Researcher: The target is an AP2-like integrase N-terminal domain-containing protein from Pseudoflavonifractor sp. An85, possibly just one domain of it. The binder is a nanobody, numbered sequentially along its chain.

Target: MAVMDGEGSVTWITVEYDIGNREWEARCEGRAFRYPLDRCASESTAARKALRERYHSEGLRVKVDRLESHKHHGRDLWDFKARFHVR

Starting binder: QVQLVESGGGVVQAGGSLRLSCAASGSTSGIIHYAWYRQAPGNVRRLVAAISGSGTKTNYEDSVRGRFTISRDNAENTVSLQMNSLKPEDTAIYYCNVLVHDEEIGDSIQSWGQGTQVTVSS

What is the site like?

Modeller: The target offers aromatic Tyr17, Trp24 and Trp78 and basic Arg22 and Lys71 on strands. Its Ile19, Gly20, Glu43 and Ser44 lie in helices, and Leu37, Ser42 and Asp76 in loops. All structures and outcomes here are computed predictions, untested by experiment. Each binder mutant is compared with the template, the best design so far.

Researcher: Does mutating serine 52 to phenylalanine and asparagine 59 to serine, both in CDR2, favour binding or disfavour it?

Modeller: It is predicted to disfavour it strongly. In the template, Ser52 touches target Ile19, and Asn59 hydrogen-bonds to the backbone of target Gly20. The mutant cannot be placed reliably, and neither mutation can be blamed alone.

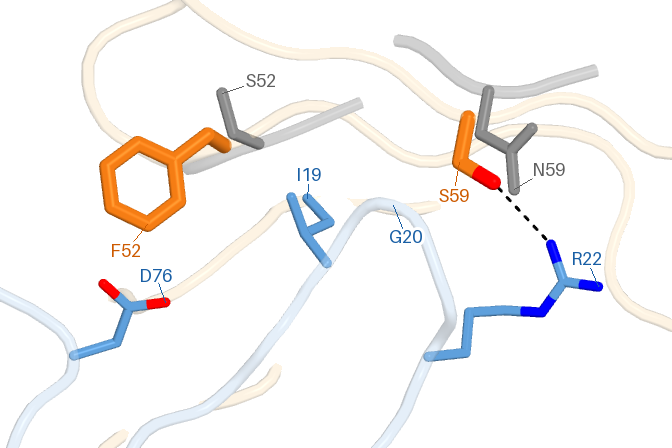
Serine 52 to phenylalanine and asparagine 59 to serine, with old side chains gray, new ones orange, and target Ile19, Gly20 and Arg22 blue. In every panel, a dashed line is a polar contact in that particular model; the description keeps to bonds found in a majority of the models.

Researcher: True or false: with asparagine 59 to glutamine and valine 100 to tyrosine, the binder no longer binds as well as the template.

Modeller: False; it is predicted to bind better, and becomes the template. Position 59 trades its bond to target Gly20 for packing against Arg22, perhaps through glutamine's longer reach. Position 100, in CDR3, makes no lasting target contact either way, but could contribute indirectly.

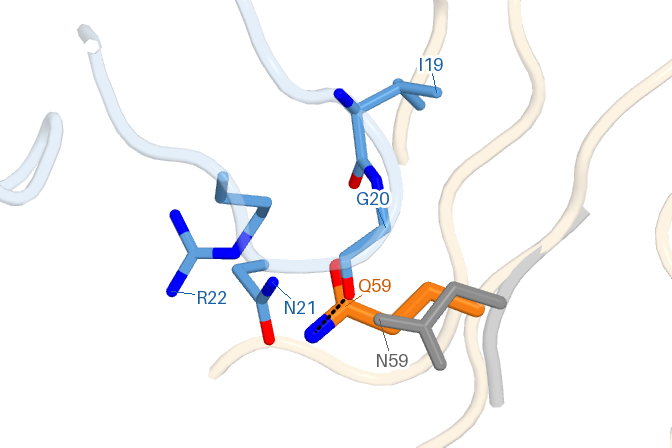
Asparagine 59 to glutamine, with target Gly20 and Arg22.

Researcher: What would you expect histidine 33 to phenylalanine in CDR1, with histidine 101 to tyrosine in CDR3, to do to binding?

Modeller: I expect them to strengthen it, and both carry forward. Phe33 gives up a hydrogen bond to target Tyr17 and contact with Arg22, but keeps packing against Tyr17 and Ile19 and adds Leu37. Tyr101 loses a bond to target Glu43 while staying against Lys71 and Trp78. Larger, less polar rings may suit these surfaces, though the two effects cannot be separated.

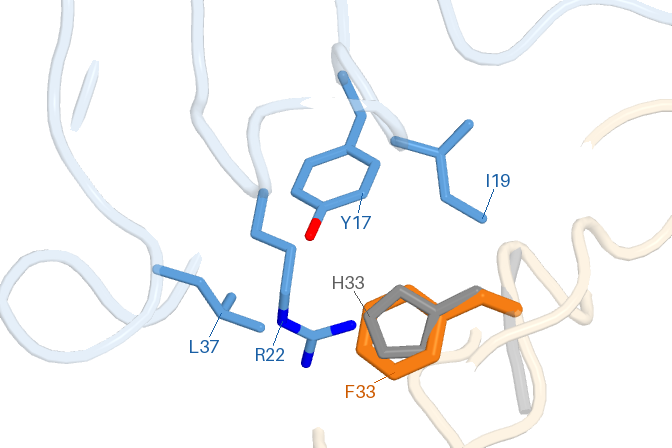
Histidine 33 to phenylalanine, with target Tyr17, Ile19 and Leu37.

Researcher: Classify binding after serine 52 to glutamine as increased, decreased or unchanged.

Modeller: Decreased, in the prediction, so serine stays. Both side chains rest against target Ile19, and the contacts do not explain the difference.

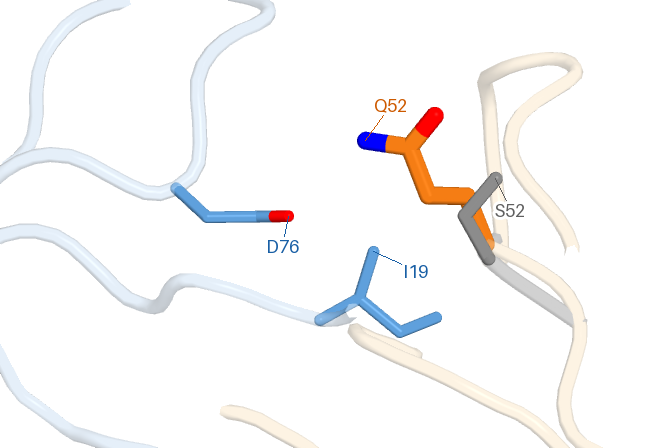
Serine 52 to glutamine, with target Ile19 and Asp76.

Researcher: Does tyrosine 101 to isoleucine make the binder less effective?

Modeller: Yes, predicted binding is much weaker, with no dependable bound structure. The template's tyrosine lies against target Lys71 and Trp78. A flat ring may cover the lysine chain and indole in a way that a short, branched side chain cannot.

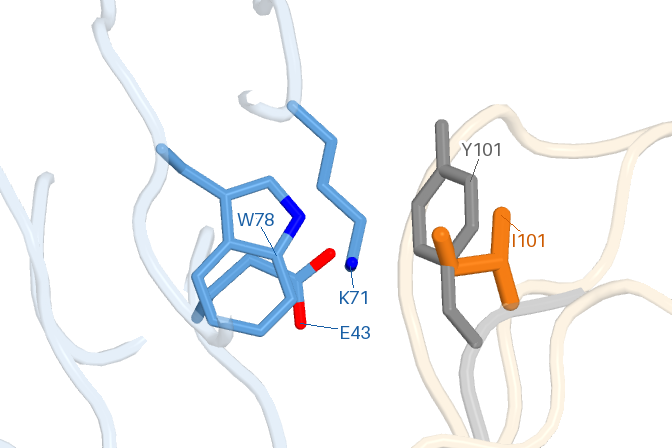
Tyrosine 101 to isoleucine, with target Lys71 and Trp78.

Researcher: Do isoleucine 32 to histidine and glutamine 59 to aspartate favour binding or disfavour it?

Modeller: They heavily disfavour modelled binding and leave the binder's placement uncertain. The template's Ile32, in CDR1, nestles against target Tyr17, Asp76 and Trp78, while its Gln59 now bonds to target Gly20 as well as touching Arg22. Lost hydrophobic packing at 32 or shorter reach at 59 could be responsible.

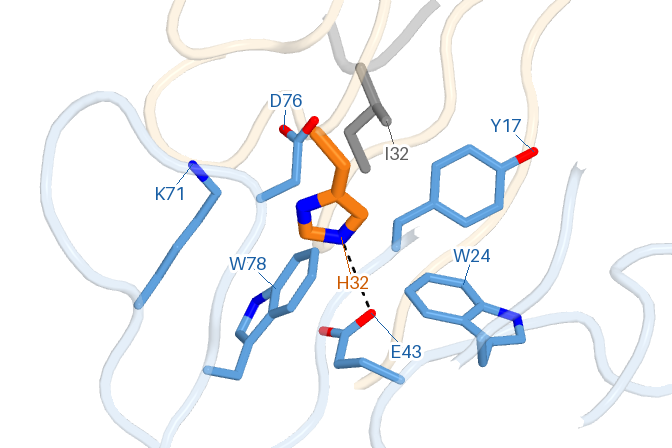
Isoleucine 32 to histidine, with target Tyr17, Asp76 and Trp78.

Researcher: True or false: with alanine 50 to leucine in CDR2, binding falls below the template's.

Modeller: False; predicted binding improves, and this becomes the template. Alanine has no consistent target contact, whereas leucine reaches target Ile19 and Arg22, probably filling spare space with nonpolar surface. Binder Gln59 also exchanges its packing against target Arg22 for a hydrogen bond to the Ile19 backbone.

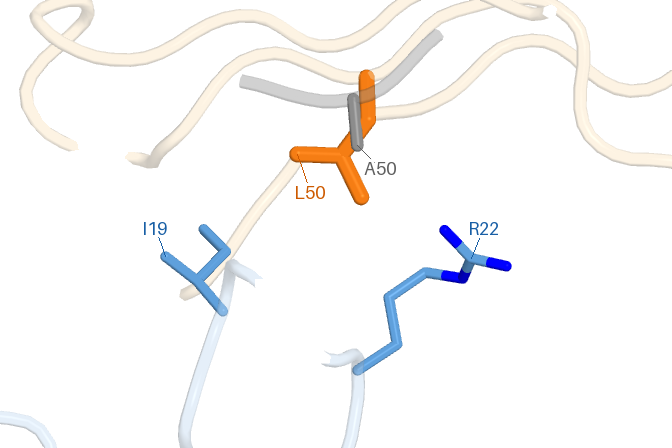
Alanine 50 to leucine, with target Ile19 and Arg22.

Researcher: What should phenylalanine 33 to leucine do to binding strength, if anything?

Modeller: It is expected to weaken it greatly. Phe33 in this template spans target Tyr17 and Leu37, while leucine meets only Tyr17. Binder Leu50 and Gln59 also lose their contacts with target Ile19. Leucine may cover too little of this patch, although the contacts do not settle the cause.

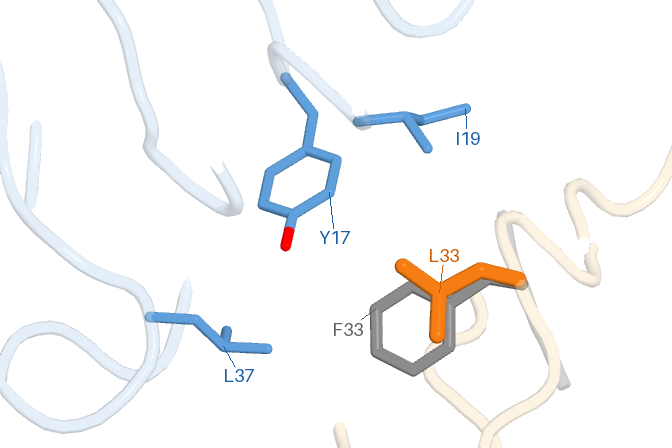
Phenylalanine 33 to leucine, with target Tyr17, Ile19 and Leu37.

Researcher: Is binding increased, decreased or unchanged by leucine 50 to phenylalanine with serine 52 to glycine?

Modeller: Sharply decreased, as computed. Phe50 still meets target Ile19 and Arg22, and position 52 only grazes Ile19 either way, but binder Gln59 loses its bond to that residue's backbone. The ring might crowd the site, or glycine might loosen CDR2.

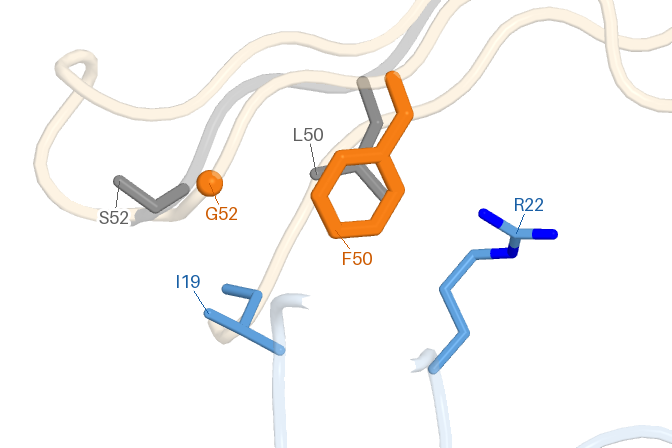
Leucine 50 to phenylalanine and serine 52 to glycine, with target Ile19 and Arg22.

Researcher: Do phenylalanine 33 to tyrosine and glutamine 59 to asparagine render the binder less effective?

Modeller: Yes, far less in the prediction, and no clear binding mode emerges. The template's Gln59 hydrogen-bonds to target Arg22 and the backbones of Ile19 and Gly20, which the shorter asparagine may not span. Tyrosine also brings a hydroxyl to a largely nonpolar patch.

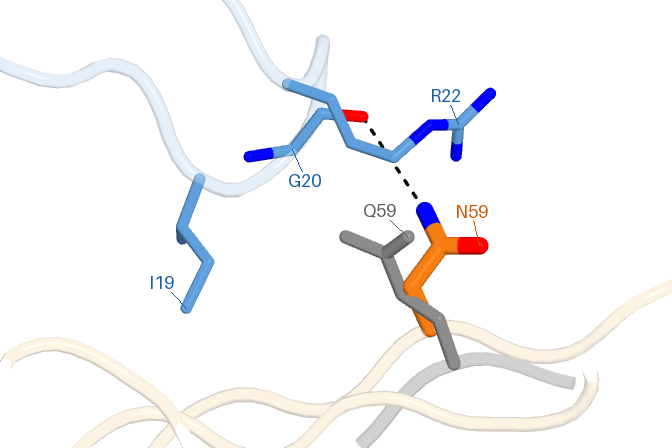
Glutamine 59 to asparagine, with target Ile19, Gly20 and Arg22.

Researcher: Does phenylalanine 33 to glycine, with glutamine 59 to asparagine, favour or disfavour binding?

Modeller: It is predicted to disfavour it severely, and the mutant's position is unresolved. Glycine removes the side chain that covers target Tyr17 and Leu37, though the shorter amide at binder position 59 may also matter.

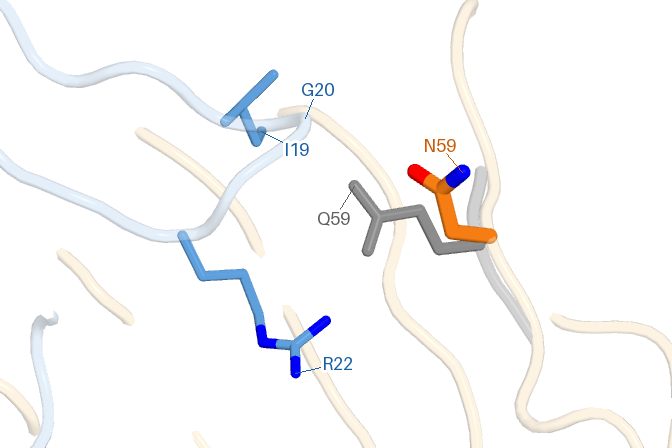
Glutamine 59 to asparagine, overlaid on the template's pose, with target Ile19, Gly20 and Arg22.

Researcher: True or false: with serine 52 to glycine and tyrosine 101 to serine, the binder falls short of the template.

Modeller: True, it is predicted to bind far less well, with no trustworthy placement. Binder Ser52 only brushes target Ile19, so losing the ring against target Lys71 and Trp78 seems the likelier cause, consistent with the isoleucine mutant at 101.

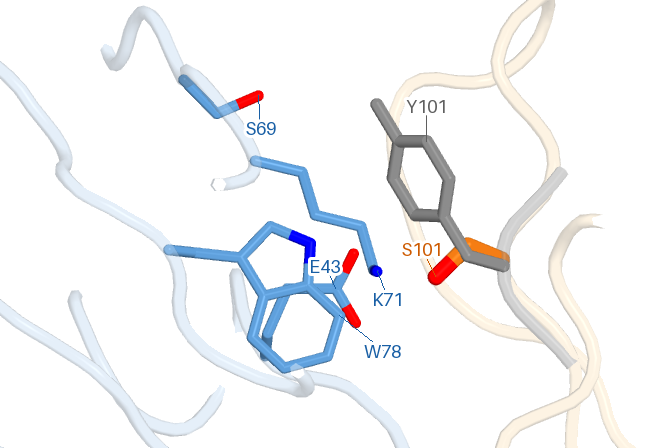
Tyrosine 101 to serine, with target Lys71 and Trp78.

Researcher: What would you expect from leucine 99 to tyrosine and serine 108 to tyrosine, both in CDR3?

Modeller: Much weaker predicted binding, without a credible complex. In the template, Leu99 fits against target Tyr17, Trp24 and Leu37, and Ser108 bonds to target Glu43 through both backbone and side chain. Either position may lack room for tyrosine.

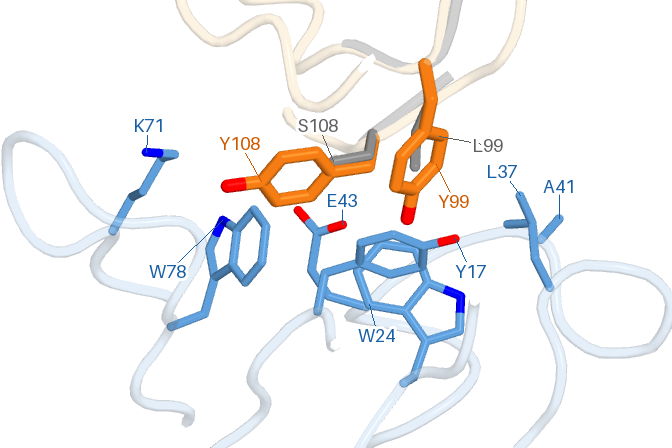
Leucine 99 and serine 108 to tyrosine, overlaid on the template's pose, with target Tyr17, Trp24, Leu37 and Glu43.

Researcher: Classify the effect on binding of phenylalanine 33 to leucine with leucine 50 to alanine.

Modeller: A large predicted decrease. Leu33 touches target Arg22 instead of Tyr17 and Leu37, Ala50 loses leucine's packing, and Gln59 loses its bonds to the target backbone. Binder Tyr37 gains a hydrogen bond to target Arg22, and binder Ser52 and Gln59 settle against target Ile19 and Arg22 respectively, apparently without compensating.

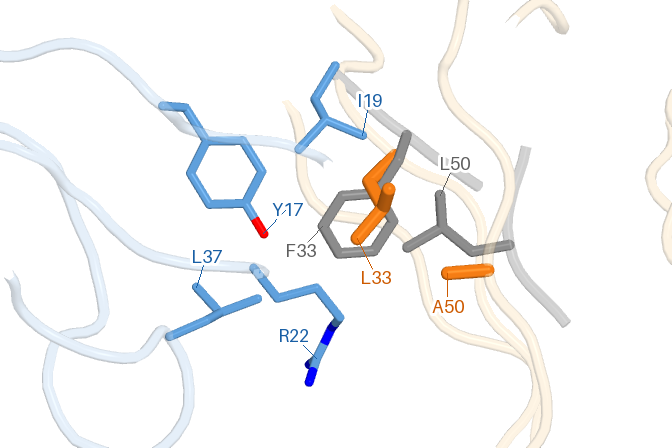
Phenylalanine 33 to leucine and leucine 50 to alanine, with target Tyr17, Ile19, Arg22 and Leu37.

Researcher: Does phenylalanine 33 to methionine make the binder less effective?

Modeller: No, it is predicted to be about equally effective, and the template keeps phenylalanine. Methionine misses target Leu37 but reaches Tyr17, Ile19 and Arg22, so its flexible chain may provide comparable coverage. Binder Leu50 and Gln59 lose their contacts with target Ile19 here too, so those losses alone cannot explain leucine's result.

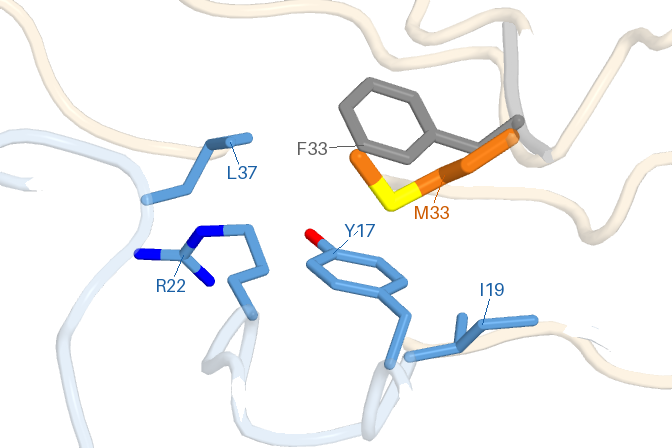
Phenylalanine 33 to methionine, with target Tyr17, Ile19, Arg22 and Leu37.

Researcher: Do leucine 50 to arginine and aspartate 107 to glutamate favour binding or disfavour it?

Modeller: They strongly disfavour computed binding, leaving no reliable arrangement. Arginine would put positive charge beside target Arg22. The template's Asp107, in CDR3, hydrogen-bonds to target Ser42 and Ser44 despite the like charge of nearby Glu43, and a longer acid might upset that geometry.

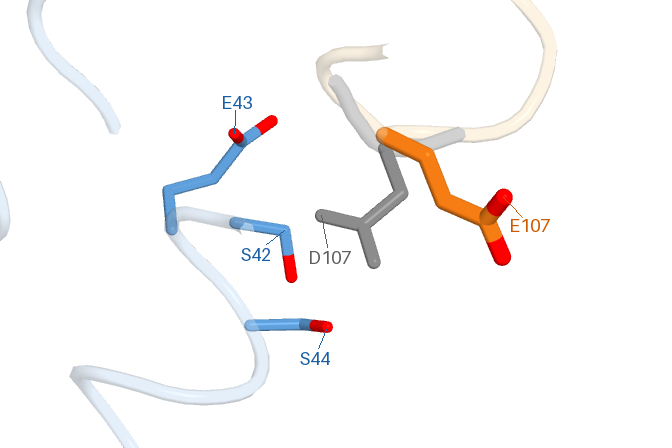
Aspartate 107 to glutamate, overlaid on the template's pose, with target Ser42, Glu43 and Ser44.

Researcher: What should phenylalanine 33 to isoleucine and leucine 99 to methionine do to binding?

Modeller: I expect them to weaken it greatly. Met99 keeps leucine's partners, but Ile33 touches target Ile19 instead of Tyr17 and Leu37, and binder Leu50 and Gln59 lose their hold on Ile19. That suggests position 33 without isolating it.

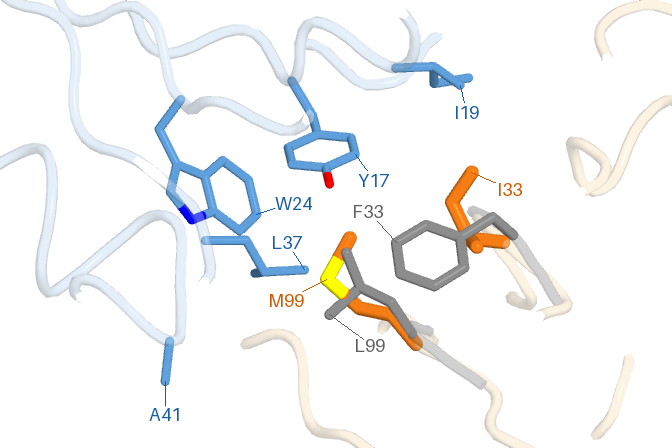
Phenylalanine 33 to isoleucine and leucine 99 to methionine, with target Tyr17, Ile19, Trp24 and Leu37.

Researcher: True or false: with phenylalanine 33 to tryptophan and aspartate 107 to glutamate, the binder no longer matches the template.

Modeller: True, modelled binding is far poorer, and the mutant has no well-defined placement. Tryptophan may be too bulky against target Tyr17 and Leu37, or glutamate may disturb the bonds to target Ser42 and Ser44.

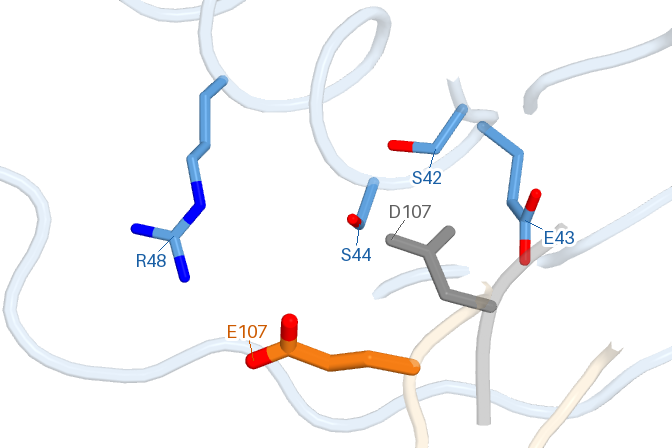
Aspartate 107 to glutamate, with target Ser42, Glu43, Ser44 and Arg48.

Researcher: Which design is best overall?

Modeller: The one carrying histidine 33 to phenylalanine, alanine 50 to leucine, asparagine 59 to glutamine, valine 100 to tyrosine and histidine 101 to tyrosine. It is predicted to bind far better than the start, with a confidently modelled interface.

Final binder: QVQLVESGGGVVQAGGSLRLSCAASGSTSGIIFYAWYRQAPGNVRRLVALISGSGTKTQYEDSVRGRFTISRDNAENTVSLQMNSLKPEDTAIYYCNVLYYDEEIGDSIQSWGQGTQVTVSS

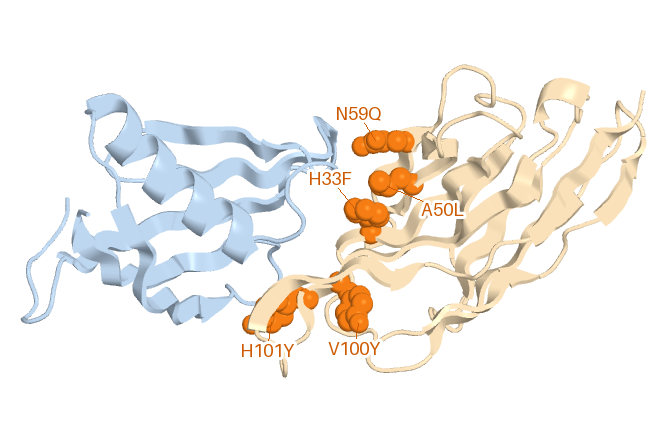
The final complex, with the target pale blue, the binder pale orange and the mutated side chains as orange spheres.

Researcher: What does this target want from a binder?

Modeller: The predictions favour a hydrophobic centre, with binder Ile32, Phe33 and Leu99 around target Tyr17, and an aromatic ring at 101 against target Lys71 and Trp78. Position 33 suits phenylalanine or methionine. Leucine at 50 covers target Ile19 and Arg22, alongside binder Lys57 and framework Leu47. Hydrogen bonds flank this centre, from binder Gln59 to target Ile19, Gly20 and Arg22, and from binder Asp107 and Ser108 to target residues 42 to 44.

In the binder, the predictions argue against leucine at 33, isoleucine at 101 and, less strongly, glutamine at 52. Bulkier residues at 50, 99 or 108, shorter ones at 59, glutamate at 107, histidine at 32, and glycine, isoleucine, tyrosine or tryptophan at 33 also look unfavourable, though that evidence comes only from paired mutations.